The target is a DUF4937 domain-containing protein from Lentzea, possibly just one domain of it.

Target sequence: MLIKWVRCEVTDPAAFDRGQRGWGALAGLPGFLGQRGGWGEQGIAHVVAFWRSADDHAAFLAGPHDALAAAQRGTYGEIEVRLFEGDPALVASDLRCVTGEVVALEPSWTVPPAV

The starting design is a 74-residue minibinder: QSFEELAEELENGMLEFKVKLQGDKEYDAKIFFADDKYKLEIYDENGERKLILKFPNKTALEVVKIVHKMFTEQ

Predicted structure:
């Protein structure tokens, strides 16, 4: 199981938030297991996504990814990405073990797995 | 280095680079062609394969772009 942590140094918080609300298309993708995110300190945004496998994530990158990612381009300066292997249950209630800081969760950034 | 230049290098051999996986720790990574497909392998500090991806029916350019996005974009 793949965990993807994205850390953005946000320059336009309102535009970043609007773009982040648009990731709902993930919910129907093969192997997508959920996504959560919110604000850290000093304009930092955190997004943590859960994928069944690295192969499912790579298929997403080859398919619908670019259209979704383009909606947020220009709303942040620096971006950092980390990939973890693990059980999502270990991070289900508190993202701090992934992000290294307390995250003020944004419910509108939550994308559940497909029903 | 452009994606086209990286793809040419991959077609003529392999790409070797470092990636961050857990926290700030760096791991060795390699893209190469074997078994009629491109593969990405990422190795831990003991040289064991930590992550293995297979890219059947993909060109070198497609693989380079996918792998770049994997480590640099949401």
């Amino acid at each position: 199981m793949l965990i993807k942590w994205v850390r953005c140094e946000v320059t336009d918080p309102a535009a970043f938030d609007r773009g982040q609300r648009g990731w709902g298309a993930l919910a129907g993708l093969p192997g997508f297991l959920g996504q959560r995110g919110g604000w850290g300190e000093q304009g930092i945004a955190h997004v943590v996504a859960f994928w069944r496998s690295a192969d499912d994530h790579a298929a997403f990158l080859a398919g619908p990814h670019d259209a979704l990612a383009a909606a947020q381009r220009g709303t942040y300066g620096e971006i950092e990405v980390r990939l973890f292997e693990g059980d999502p249950a270990l991070v289900a209630s508190d993202l701090r073990c992934v992000t290294g800081e307390v995250v003020a969760l944004e419910p509108s950034w939550t994308v559940p797995p497909a029903v | 280095q452009s994606f086209e230049e990286l793809a040419e290098e991959l077609e003529n051999g392999m790409l070797e680079f470092k990636v961050k996986l857990q926290g700030d720790k760096e791991y060795d990574a390699k893209i190469f062609f074997a078994d009629d497909k491109y593969k990405l392998e990422i190795y831990d500090e003991n040289g064991e394969r930590k992550l293995i991806l297979k890219f059947p029916n993909k060109t070198a350019l497609e693989v380079v772009k996918i792998v770049h996005k994997m480590f640099t974009e949401q």

The binder's second helix lies against target helix residues A58, L61 and A62, and its tail, E73 and Q74, reaches toward target K4, V6 and W23. A binder loop, K20 to D24, follows the target strand from R82 to F84, while the binder's fourth strand meets target A54.

Every structure and outcome here comes from computation, with no experiment behind it. Each variant is compared with the reference, the best design so far.

## Variant 1: E73D

Binder E73 rests on target H65, near the like-charged D66, and its backbone hydrogen-bonds to target K4. What is the expected affinity change for E73D?

Prediction: A large decrease.

The model finds no convincing way to dock this variant. Aspartate keeps the charge on a shorter arm, which may cover H65 poorly.

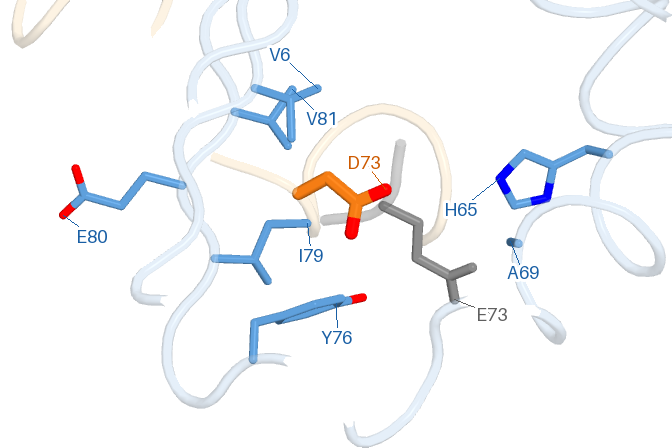
E73D laid onto the reference pose near target H65, A69 and V81, with the old side chain gray, the new one orange and target residues blue. Only one of the repeated predictions is pictured each time, with dashes for its possible hydrogen bonds; the text goes by what most predictions agree on, which may be fewer bonds.

## Variant 2: F71I+Q74E

Binder F71 leans on target L83. Binder Q74 lies against target V6 and W23 and hydrogen-bonds to Q20, Q72 and, through its backbone, K4. How does F71I+Q74E fare against the reference?

Prediction: It fares far worse.

No reliable pose emerges. Either losing the ring or putting a charge against nonpolar residues could be responsible.

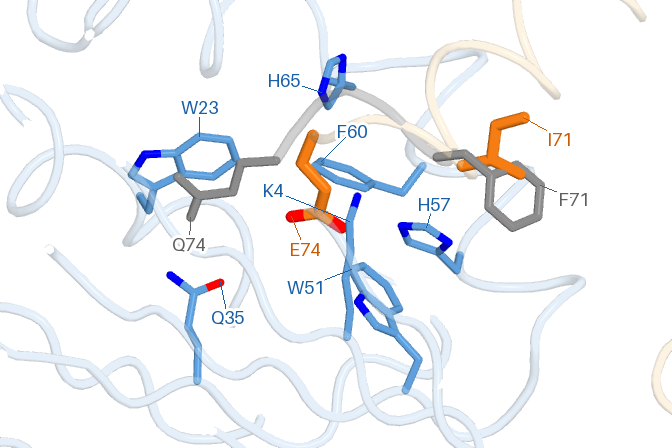
F71I+Q74E laid onto the reference pose, with target K4, W23 and H65.

## Variant 3: K50S

Binder K50, on the fourth strand, only grazes target E85. Does K50S affect binding?

Prediction: It doesn't appear to.

Serine grazes E85 too, and binder L51 now packs there. Binder Q74's backbone bond moves from target K4 to H65. The lysine's charge seems to contribute little, and K50S is not kept.

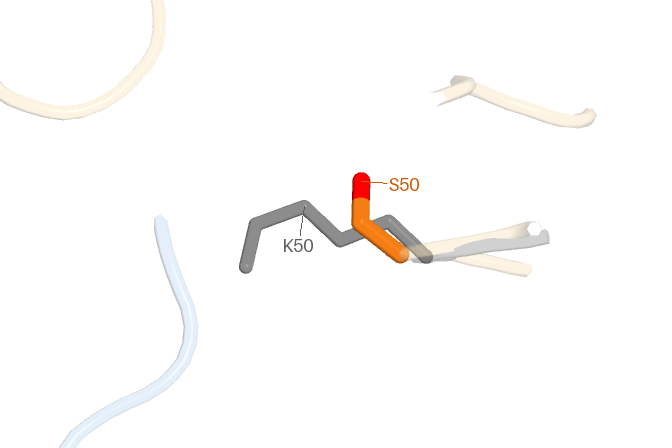
K50S, with no target residue close enough to draw.

## Variant 4: Q74R

Binder Q74 combines packing on target V6 and W23 with hydrogen bonds to Q20 and Q72. Is Q74R expected to enhance or reduce affinity?

Prediction: Reduce it, by a lot.

The placement becomes uncertain. Arginine is longer and charged, and may not fit a partly nonpolar site that accommodates a neutral amide.

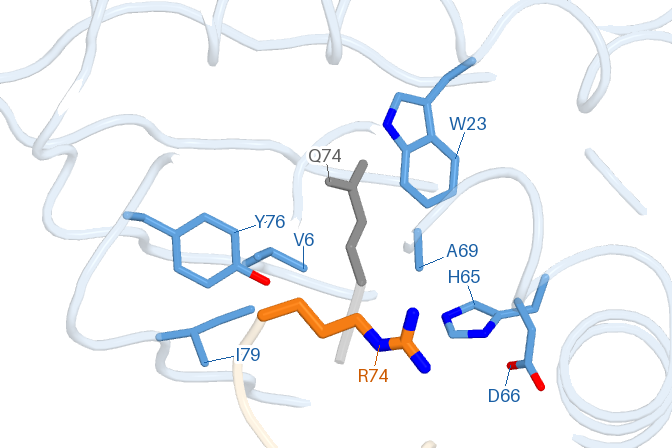
Q74R laid onto the reference pose, near target V6, W23 and H65.

## Variant 5: I66Y

Binder I66, in the second helix, sits on target A58, L61 and A62. What affinity change is expected for I66Y?

Prediction: A steep drop.

Tyrosine keeps those neighbors and hydrogen-bonds to A58's backbone. However, binder D24 loses its salt bridge to target R82, and binder M70 leaves A58. The bulky ring probably nudges the binder out of position, at a cost the new bond cannot repay.

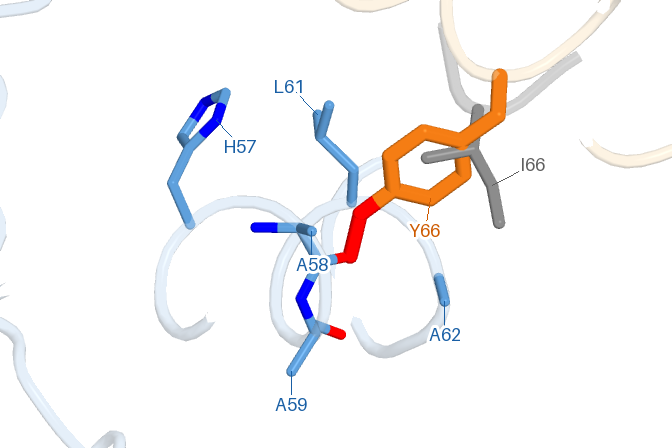
I66Y beside target A58, L61 and A62.

## Variant 6: L21I

Binder loop residue L21 packs against target L83. How does L21I compare with the reference?

Prediction: It fares about equally.

Isoleucine makes the same contact, suggesting that the exact branching matters little here. Leucine stays.

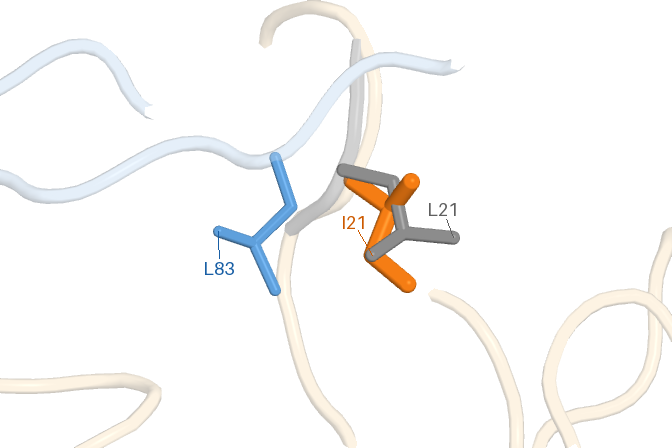
L21I beside target L83.

## Variant 7: T72S

Binder T72, at the end of the second helix, just brushes target I79 and V81. Does T72S affect binding?

Prediction: It seems to, as binding weakens sharply.

Serine brushes the same residues, but contacts disappear elsewhere: binder K20's packing on target R82, binder I66's on target A58, and binder K69's bond to the target L61 backbone. The smaller side chain may let the helix shift, though local contacts don't explain so large a loss.

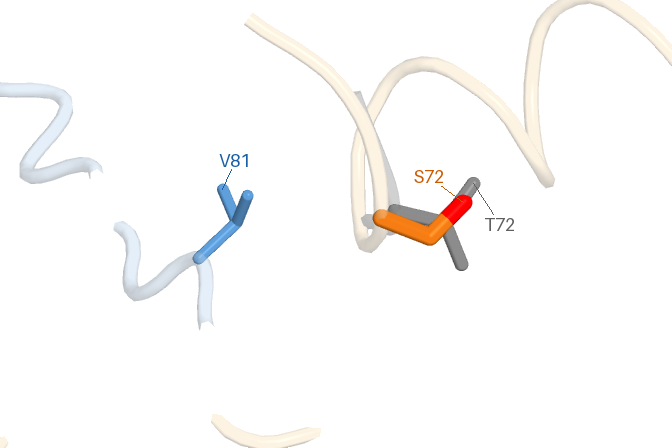
T72S beside target V81.

## Variant 8: F55M

Binder F55, on the fourth strand, makes only glancing contact with target A58. Should F55M enhance or reduce affinity?

Prediction: Reduce it, strongly.

The model cannot settle on a pose. So light a contact hardly accounts for that, and the ring may instead support the binder's own fold.

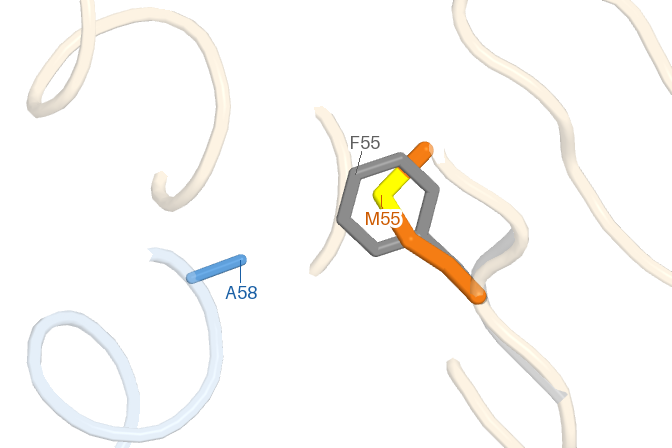
F55M laid onto the reference pose, beside target A58.

## Variant 9: Q22L+Q74L

Binder Q22 lies on target F84, while binder Q74 bonds to target Q20 and Q72 beside V6 and W23. What is the expected affinity change for Q22L+Q74L?

Prediction: A decrease.

Binder L22 still covers F84. Binder L74 packs on target V6, W23 and Q72, with backbone bonds to K4 and H65, but cannot make glutamine's side-chain hydrogen bonds. Their loss is a plausible cause, although neither change is tested alone.

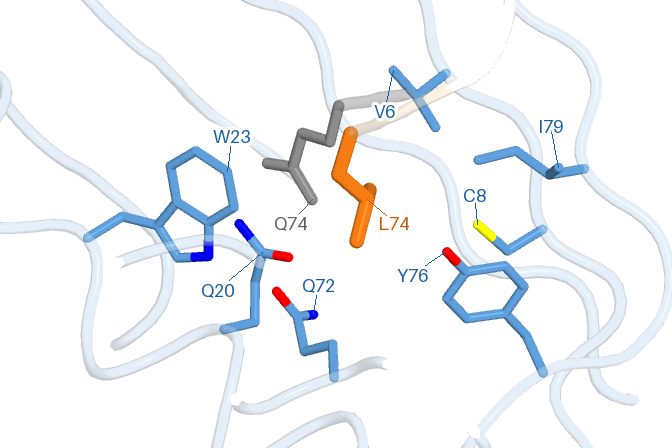
Q74L among target V6, Q20, W23 and Q72.

## Variant 10: Q22V+E73Q

Binder Q22 touches target F84, and binder E73 touches target H65, close to the negative D66. How does Q22V+E73Q fare against the reference?

Prediction: It fares worse.

Binder Q73 keeps the H65 packing and the backbone bond to target K4 without the repulsion, but binder V22 has no lasting target contact. Binder Q74's backbone again switches from K4 to H65. Removing the like charge is not enough here, and either change could be at fault.

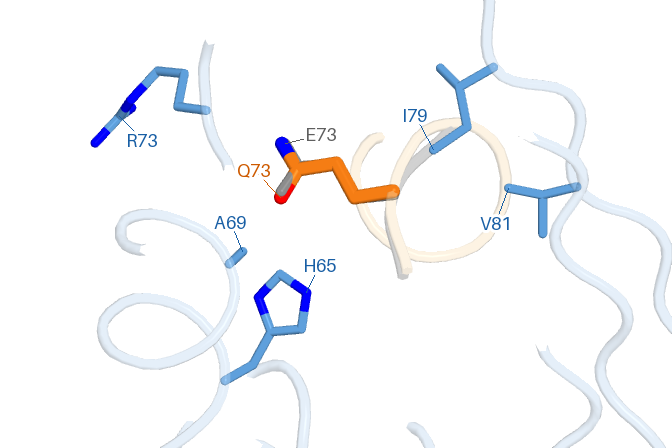
E73Q near target H65, A69 and R73.

## Variant 11: E73S

Binder E73 reaches target H65 while its backbone holds target K4. Does E73S affect binding?

Prediction: It seems to, as binding weakens.

The backbone bond survives, but the H65 packing goes. Together with E73D, this suggests that reach matters more than relief from target D66's charge.

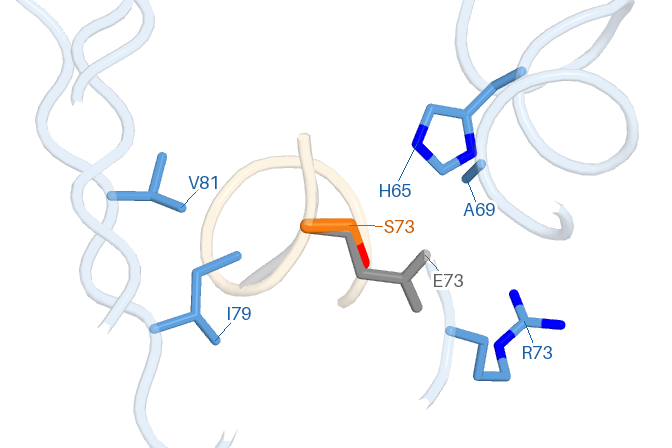
E73S near target H65, A69 and V81.

## Variant 12: L51M

Binder L51, on the fourth strand, rests against target A54. Is L51M expected to enhance or reduce affinity?

Prediction: Enhance it.

Methionine lightly touches target L2, A54 and L83, and its flexible chain may suit this spread-out nonpolar patch. Binder Q74's backbone trades target K4 for H65, but that also happens in variants that don't improve. L51M joins the reference.

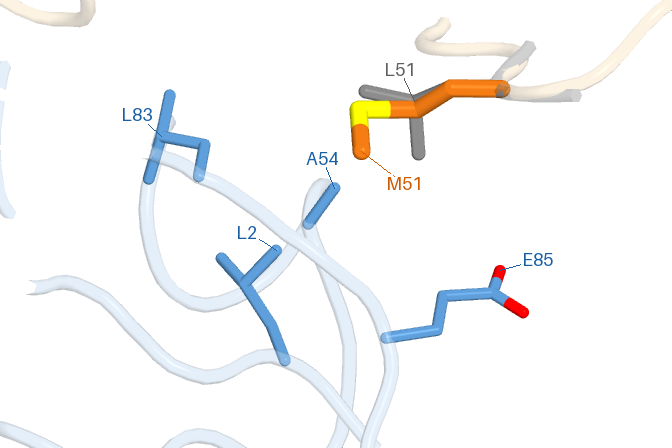
L51M among target L2, A54, L83 and E85.

## Variant 13: I42V+T72N

Binder I42, on the third strand, has no persistent target contact, and binder T72 skims target I79 and V81. What affinity change is expected for I42V+T72N?

Prediction: An increase.

Local contacts look much the same. Elsewhere, binder L53 gains packing on target D55, binder K69's backbone bonds to target K4, and binder E73 moves away from target D66. Binder L21 stops packing on target L83. The binder may be seated a little differently, but the credit cannot be divided. Both changes are carried forward.

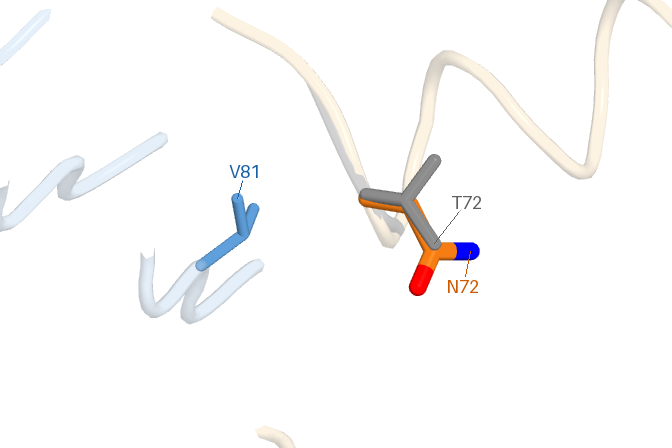
T72N beside target V81.

## Variant 14: L21F

In the current reference, binder L21 and target L83 share a backbone hydrogen bond. How does L21F fare by comparison?

Prediction: About equally.

The ring packs on target L83 and F84, and binder Q22 picks up bonds to the backbones of target L83 and E85. Binder G23 loses its bond to target R82. These shifts may cancel, and L21F is not adopted.

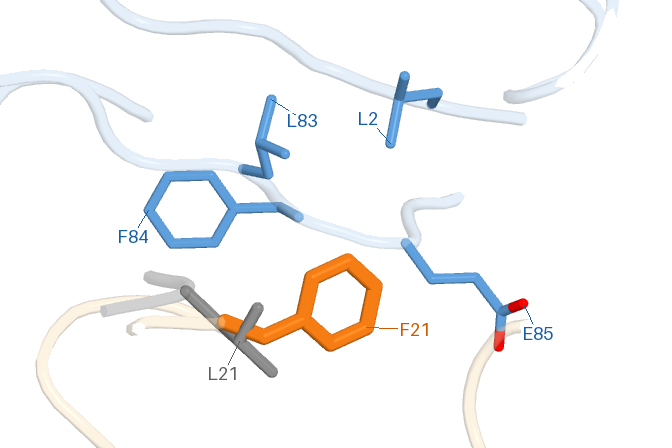
L21F near target L83, F84 and E85.

## Variant 15: Q22D

Binder Q22 lies against the ring of target F84. Does Q22D affect binding?

Prediction: It doesn't appear to.

Binder D22 gives up F84 and takes over the backbone bond to target L83 from binder L21, which packs there instead. Binder M70 gains contacts with target K4 and H57, while binder K20 stops packing on target R82. The loop seems able to rearrange at little net cost. Glutamine stays.

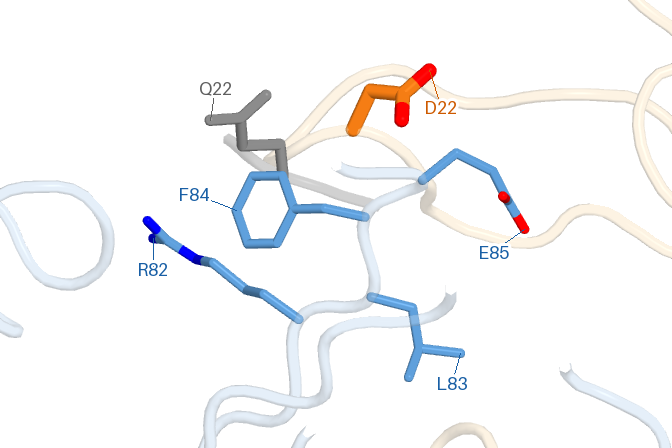
Q22D along target R82 to E85.

## Variant 16: F71Y

Binder F71 presses on the nonpolar target L83. Should F71Y enhance or reduce affinity?

Prediction: Reduce it, considerably.

Tyrosine still packs there, but the backbone bonds from binder L21 to target L83 and binder K69 to target K4 vanish, and binder E73 nears target D66 again. Binder K20 gains a salt bridge to target E80, and binder Q22 a bond to target C97's backbone. The added hydroxyl may lack room, displacing the loop.

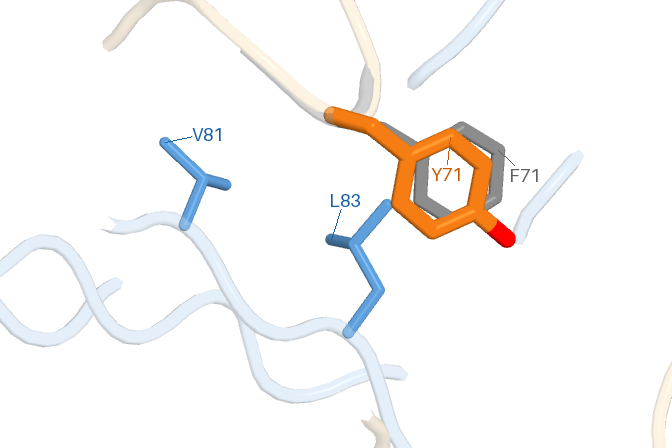
F71Y beside target V81 and L83.

## Variant 17: L53T

Binder L53, on the fourth strand, contacts target A54 and D55. What is the expected affinity change for L53T?

Prediction: An increase.

Threonine keeps only A54, but neighboring binder K54 now engages target D55 through packing, a backbone hydrogen bond and a salt bridge. A smaller, strand-friendly residue probably lets the lysine reach its partner. L53T is kept.

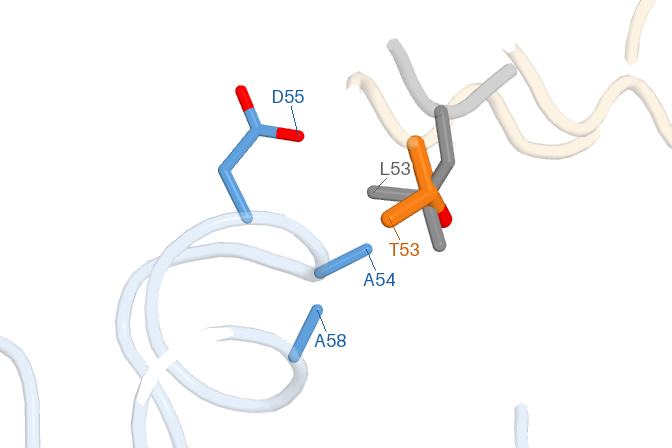
L53T near target A54, D55 and A58.

## What this target wants

The best design combines I42V+L51M+L53T+T72N. It is predicted to bind far better than the starting design, with a confidently modelled interface.

Final sequence: QSFEELAEELENGMLEFKVKLQGDKEYDAKIFFADDKYKLEVYDENGERKMITKFPNKTALEVVKIVHKMFNEQ

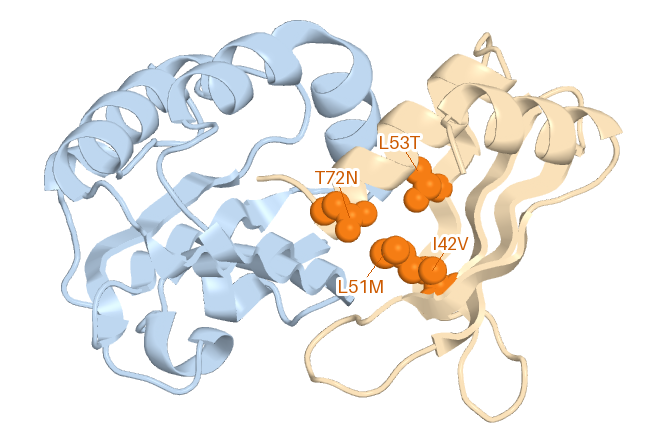
The final complex, with the target pale blue, the binder pale orange and the changed side chains as orange spheres.

The predictions favor a nonpolar center, with binder I66 on target A58, L61 and A62, M70 on target L61 and L83, and F71 on target L83. Binder K69 borders it with a salt bridge to target D66. In the tail, they favor a long side chain at 73 to reach target H65, and glutamine at 74 to pack on target V6 and W23 while bonding to Q20 and Q72.

On the binder's fourth strand, the preference is for flexible M51, small T53 beside a K54 that pairs with target D55, and aromatic F55. The binder loop tolerates some variation at 21 and 22, and in the best design D24 retains its salt bridge to target R82. Binder N72 is supported only in combination with V42.

The predictions argue against tyrosine at binder positions 66 or 71, methionine at 55, serine at 72, shorter side chains at 73 and arginine at 74.